Side-chain replacements in a minibinder against a GTP-binding protein

The target is a GTP-binding protein from Pseudomonadota.

Target sequence: GLLGVGAESEVHIDGRKTHHDHHDGEDDDHDHDAFDSISIKLPQADEAVLLKALTQLVVQHGILRVKGFAAIPGKPMRMLIQGVGTRFDKHFDRAWRTDEERLTNLVLIGQELDAAALEAQLNAAIAG

Starting minibinder: MSFEEYLMLLIKLYFAAGKGDKDALKEFYKVYKKIENNPELEEYKKKNPEFGMFVESVKREYQ

Modelled complex:
Amino acid sequence: GLLGVGAESEVHIDGRKTHHDHHDGEDDDHDHDAFDSISIKLPQADEAVLLKALTQLVVQHGILRVKGFAAIPGKPMRMLIQGVGTRFDKHFDRAWRTDEERLTNLVLIGQELDAAALEAQLNAAIAG
Amino acid sequence: MSFEEYLMLLIKLYFAAGKGDKDALKEFYKVYKKIENNPELEEYKKKNPEFGMFVESVKREYQ
């Protein structure tokens, strides 16, 4: 099944930063994560250009899932994008609210992801 | 105002919203309420599905 948008759990900071620094006492490689999850913000881009760029990114970097909202120029609604491998579902889900930024926000899930490289590739692809 | 004049205004507000006009949603809803029961609006929505989806989104926001 598709991963839904996770329920937003409340994060509360009690007005002061809690500082703590602790280390596991063991140097052991069994706790390495199998998947990375990175967030990327992009400017508005034509729908076809964005989807082509995402498809290329998925193939080239082994991205497993893509999820987020795209800002499409001239459209008053945000576009929900959900990708599993190279298959993408997309649809407008609601109008942009007056107080939200019209930016594309995507979460990419995969192994050994380099956030700076992925963001640079996407920005170059949607600029061209 | 005639139905045609209200519809033209809705269309202008739709495109203004697409360009980021922050007041366009609220104004769209006000104008929409003037003609919401007119069957010619429903015909326009059927021919223009993205407009129709926008109408439904604005209705949910302001009802």

All structures here are modeled, and every effect on binding is an estimate that no experiment has checked.

Round 1. The starting design is the first baseline, and p.Glu50Lys in its helix 4 makes predicted affinity fall sharply. The binder's Glu50 forms a salt bridge with target Lys75 and rests against target Phe92, whereas the lysine variant cannot be placed reliably on the target. Reversing the charge probably turns an attraction to Lys75 into a repulsion. Glu50 stays.

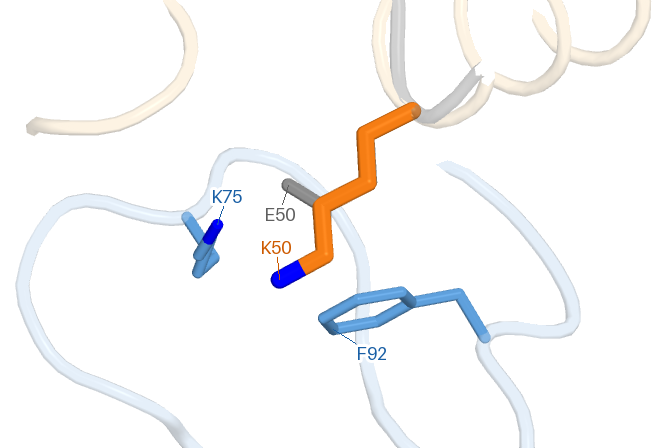
The p.Glu50Lys variant is laid onto the baseline pose, with the old side chain gray, the new one orange, and target Lys75 and Phe92 blue. Only one of the repeated predictions is pictured each time, with dashes for its possible hydrogen bonds; the text counts only contacts that most of the models share.

Round 2. With p.Glu50Leu at the same position, predicted affinity is lower than the baseline's. Leucine could in principle suit the aromatic ring of target Phe92, but it has no charge to pair with target Lys75, and the binding mode becomes uncertain. Hydrophobic contact apparently does not make up for the salt bridge, so the replacement is dropped.

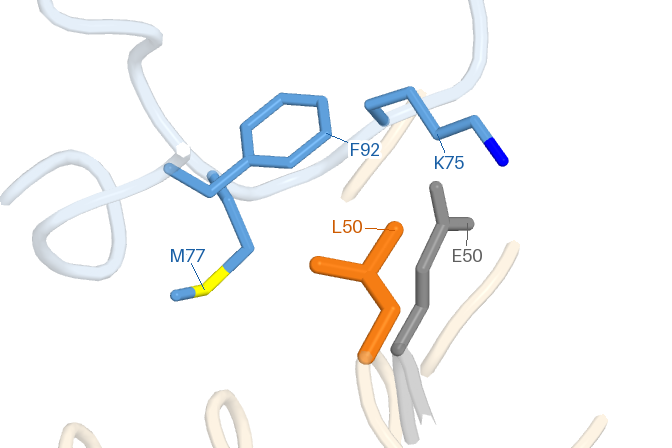
The p.Glu50Leu replacement is shown with target Lys75, Met77 and Phe92.

Round 3. In helix 1, p.Tyr14Trp is predicted to destabilize the complex severely. The binder's Tyr14 lies against Pro76 in a target loop, a common pairing of an aromatic face with a proline ring. Tryptophan is aromatic too, yet it gives no dependable bound model. Its larger ring system may not fit the space, and the baseline keeps tyrosine.

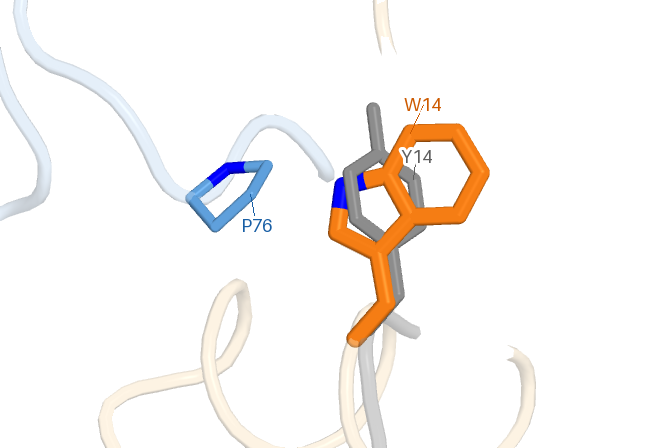
The p.Tyr14Trp variant is overlaid on the baseline pose beside target Pro76.

Round 4. Also in helix 1, p.Ala17Gly lowers predicted affinity. The binder's Ala17 hydrogen-bonds through its backbone to target Arg102. Glycine has the same backbone atoms to offer, but the variant's position on the target is unclear. One plausible reason is that glycine's flexibility loosens the helix that presents those atoms. Alanine is retained.

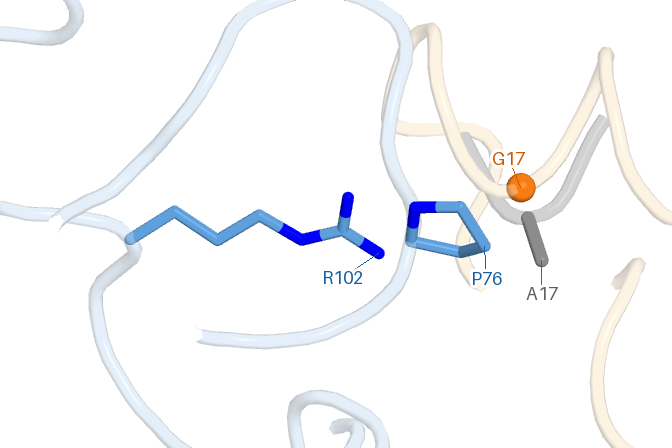
The site of p.Ala17Gly appears with target Pro76 and Arg102.

Round 5. After p.Ser57Trp in helix 4, predicted affinity falls. The binder's Ser57 sits against target Arg94 and hydrogen-bonds to the backbone of target Ala95. Tryptophan removes the hydroxyl and adds considerable bulk where the two chains come close. Either change could be responsible, and the variant's model is too uncertain to separate them. Ser57 remains.

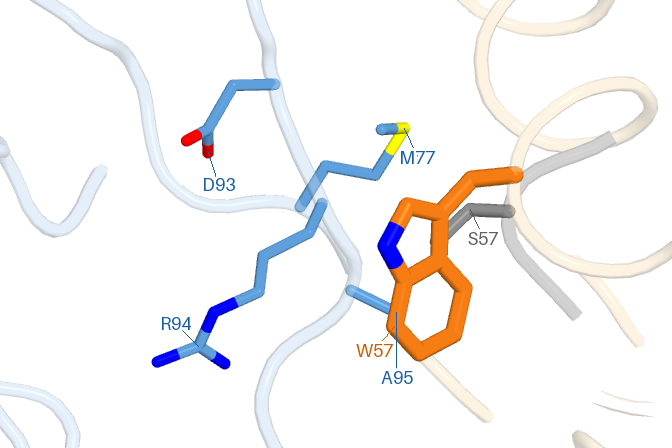
Target Met77, Asp93, Arg94 and Ala95 are drawn around p.Ser57Trp.

Round 6. One turn back along helix 4, p.Phe54Trp is predicted to destabilize the complex. The binder's Phe54 nestles among target Pro76, Met77 and Ala95, a nonpolar group well suited to a phenyl ring. No convincing bound arrangement emerges with tryptophan, suggesting that the wider indole matches this patch less well. The baseline is unchanged.

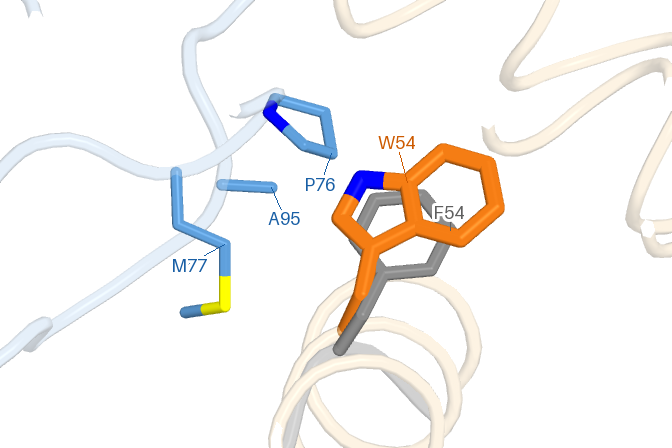
The p.Phe54Trp replacement is seen alongside target Pro76, Met77 and Ala95.

Round 7. At the neighboring position, p.Met53Trp raises predicted affinity. The binder's Met53 contacts Met77 and Phe92, both on target strands, and Trp53 keeps the same partners. The gain therefore probably reflects better coverage of an existing patch: a broad, rigid indole offers more surface to methionine and phenylalanine than a slender, flexible chain does. This variant becomes the baseline.

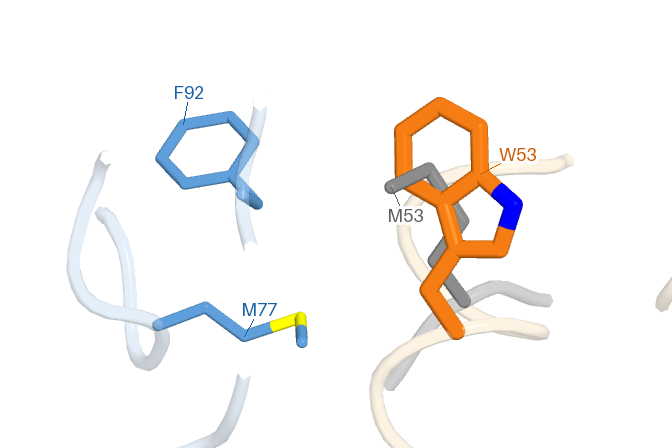
The p.Met53Trp replacement is shown against target Met77 and Phe92.

Round 8. Now p.Tyr14Trp is repeated with Trp53 in place, and predicted affinity is much lower than the new baseline's. The tyrosine's contact with target Pro76 again gives way to an unreliable model of the complex. Seeing this in both backgrounds suggests a local problem of fit that the gain in helix 4 cannot offset. Tyr14 stays.

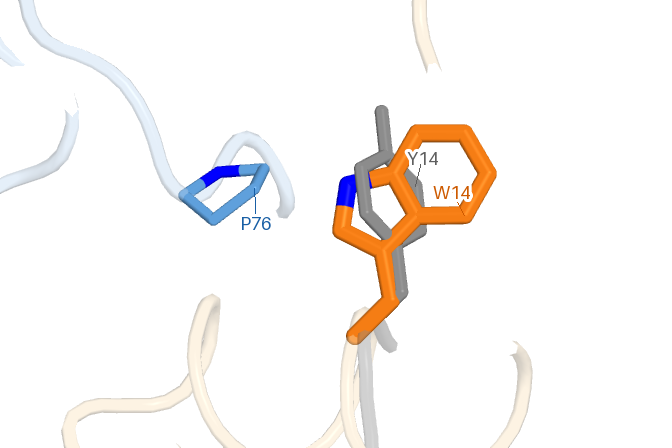
The p.Tyr14Trp variant is superimposed on the Trp53 baseline pose near target Pro76.

Round 9. The replacement p.Glu50Ser sends predicted affinity steeply down and is discarded. Serine is polar, but it is uncharged and probably too short to stand in for glutamate beside target Lys75 and Phe92. The variant has no well-defined placement. Positive, hydrophobic and small polar side chains have now all lost ground here, which points to a need for glutamate's charge and perhaps its reach.

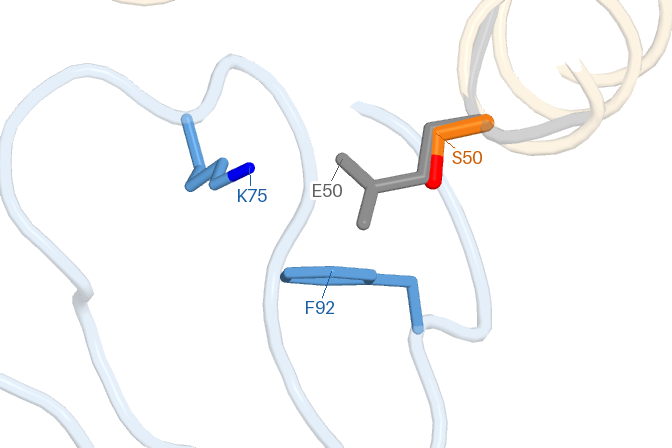
The p.Glu50Ser variant is laid onto the baseline pose with target Lys75 and Phe92.

Round 10. Near the end of helix 4, p.Arg60Lys leaves predicted affinity about the same. The binder's Arg60 only grazes target Asp93 and Arg94, and Lys60 makes no consistent contact. The positive charge is preserved, and the marginal contact seems to contribute little. The baseline keeps arginine.

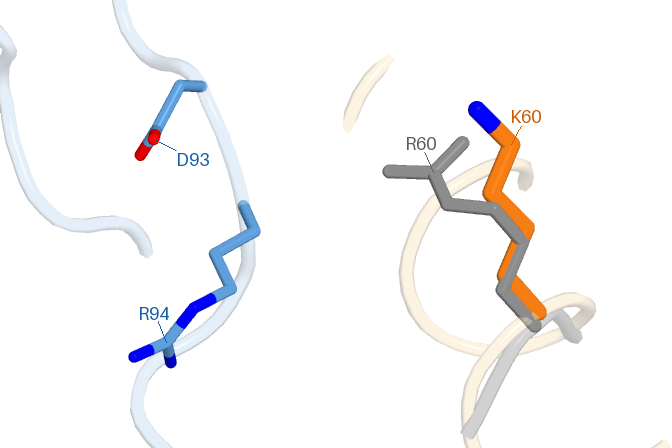
Target Asp93 and Arg94 are drawn next to p.Arg60Lys.

Round 11. Back in helix 1, p.Ala17Asp is predicted to destabilize the complex strongly. An acid might look like a natural partner for target Arg102, but the existing hydrogen bond uses the backbone of the binder's Ala17, and the aspartate variant cannot be positioned with confidence. Aspartate, like glycine, favors helices less than alanine does, and its charge may be awkward to accommodate. Ala17 is kept.

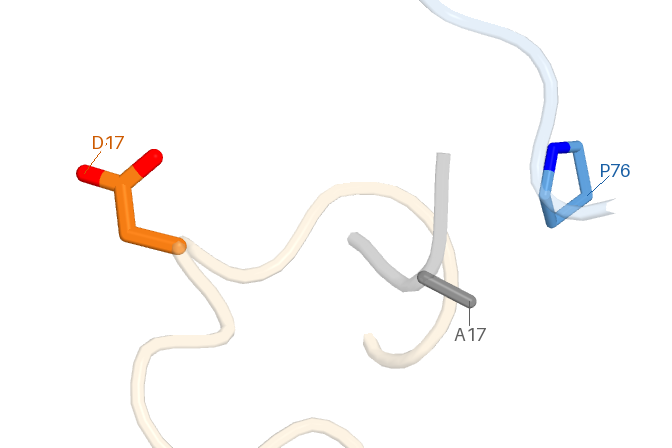
The p.Ala17Asp variant is overlaid on the baseline pose, with target Pro76 drawn.

Round 12. With p.Phe54Lys, predicted affinity falls a long way. The ring that contacts target Pro76, Met77 and Ala95 is gone, and no trustworthy bound structure remains. Lysine would probably have to shed water from its charged tip to enter this nonpolar patch, while filling it poorly. Phe54 stays in the baseline.

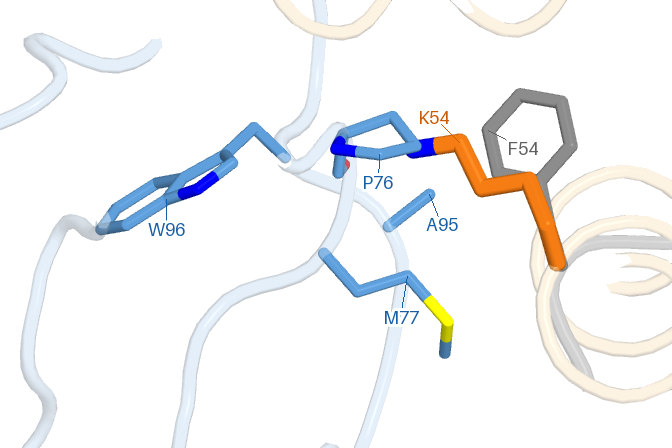
The p.Phe54Lys variant is placed on the baseline pose among target Pro76, Met77, Ala95 and Trp96.

Round 13. In helix 4, p.Glu61Gln has essentially no effect on predicted affinity. The binder's Glu61 forms a salt bridge with target Arg97, while Gln61 instead hydrogen-bonds to the backbone of target Ala95. The new bond may compensate for the old one, or this salt bridge may simply be worth little. The replacement is not carried forward.

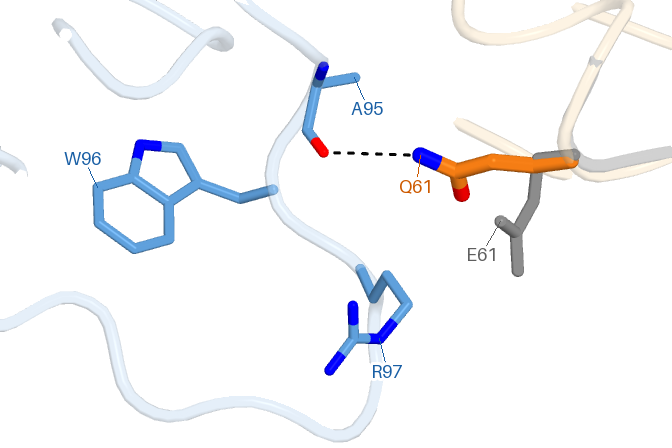
The p.Glu61Gln replacement appears with target Ala95, Trp96 and Arg97.

Round 14. With p.Val55Ala, also in helix 4, predicted affinity rises. Neither valine nor alanine touches the target consistently, so the contacts do not explain the result. Alanine suits a helix better than beta-branched valine does, and it might steady the segment carrying the binder's Trp53 and Phe54. Ala55 joins Trp53 in the baseline.

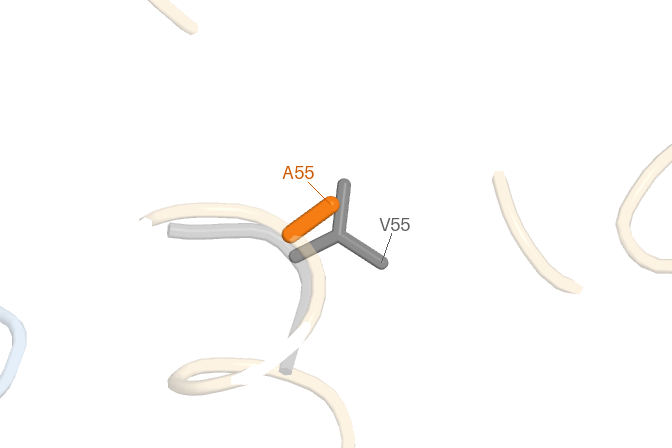
The p.Val55Ala replacement is shown with no target residue near enough to draw.

Round 15. Near the start of helix 1, p.Glu4Lys is predicted to stabilize the complex. This position has no lasting contact with the target before or after, so the cause is unclear. The charge reversal could alter interactions within the binder or long-range attraction to the target, though both ideas are speculative. Lys4 is added to the baseline.

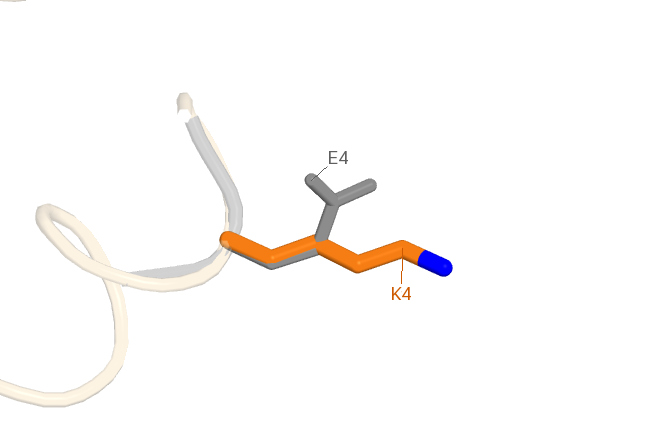
For p.Glu4Lys, the old binder is laid onto the new pose, with no target residue within drawing range.

Round 16. Under p.Phe54Met, predicted affinity is far lower. Methionine keeps the position hydrophobic, yet the defined fit against target Pro76, Met77 and Ala95 gives way to an uncertain binding mode. Together with the tryptophan and lysine results, this suggests that the patch selects for the size and flat shape of a phenyl ring. Phenylalanine is retained.

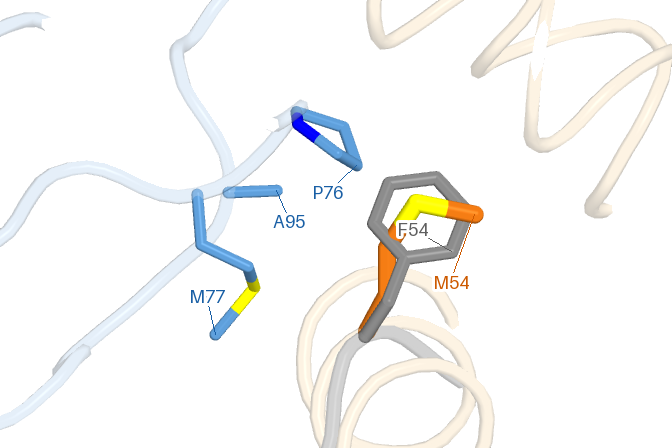
Target Pro76, Met77 and Ala95 are shown around p.Phe54Met.

Round 17. In helix 2, p.Asp23Gly leaves predicted affinity roughly level. Neither residue engages the target in a sustained way. Glycine is presumably tolerated here, unlike at binder position 17, because this piece of backbone has no interface bond to support. The baseline keeps Asp23.

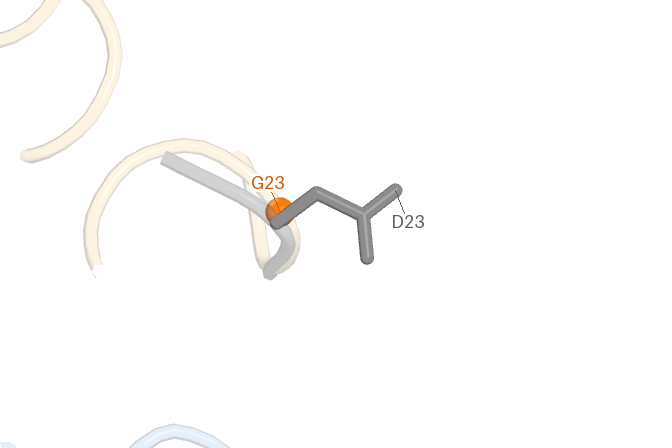
The site of p.Asp23Gly is shown with no target residue close enough to include.

The best design overall combines p.Glu4Lys, p.Met53Trp and p.Val55Ala. Its predicted affinity is much higher than the starting design's, and its interface is modeled with confidence.

Final minibinder: MSFKEYLMLLIKLYFAAGKGDKDALKEFYKVYKKIENNPELEEYKKKNPEFGWFAESVKREYQ

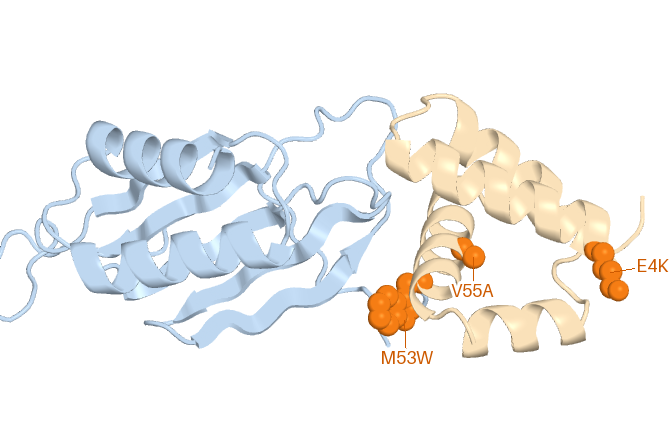
The whole final complex shows the target in pale blue and the binder in pale orange, with the side chains that differ from the start as orange spheres.

The predictions favor a binder that covers the target's nonpolar patch with aromatic rings of particular sizes: Tyr14 against target Pro76, Phe54 against target Pro76, Met77 and Ala95, and Trp53 against target Met77 and Phe92. Around these, they favor glutamate at binder position 50 to pair with target Lys75, alanine at 17 with its backbone bonded to target Arg102, and a small polar serine at 57 to reach the backbone of target Ala95. In the final model Glu50 keeps its salt bridge but no longer leans on Phe92, consistent with charge being its main contribution.

The binder's edge is more forgiving, with lysine at 60 or glutamine at 61 making little predicted difference, while Lys4 and Ala55 appear to help without steady target contact. What the predictions advise against is giving up the acid at 50, swapping Phe54 for a larger, more flexible or charged side chain, and putting glycine or aspartate at 17. Extra bulk also needs the proper site, since tryptophan raises predicted affinity at 53 but lowers it at 14, 54 and 57.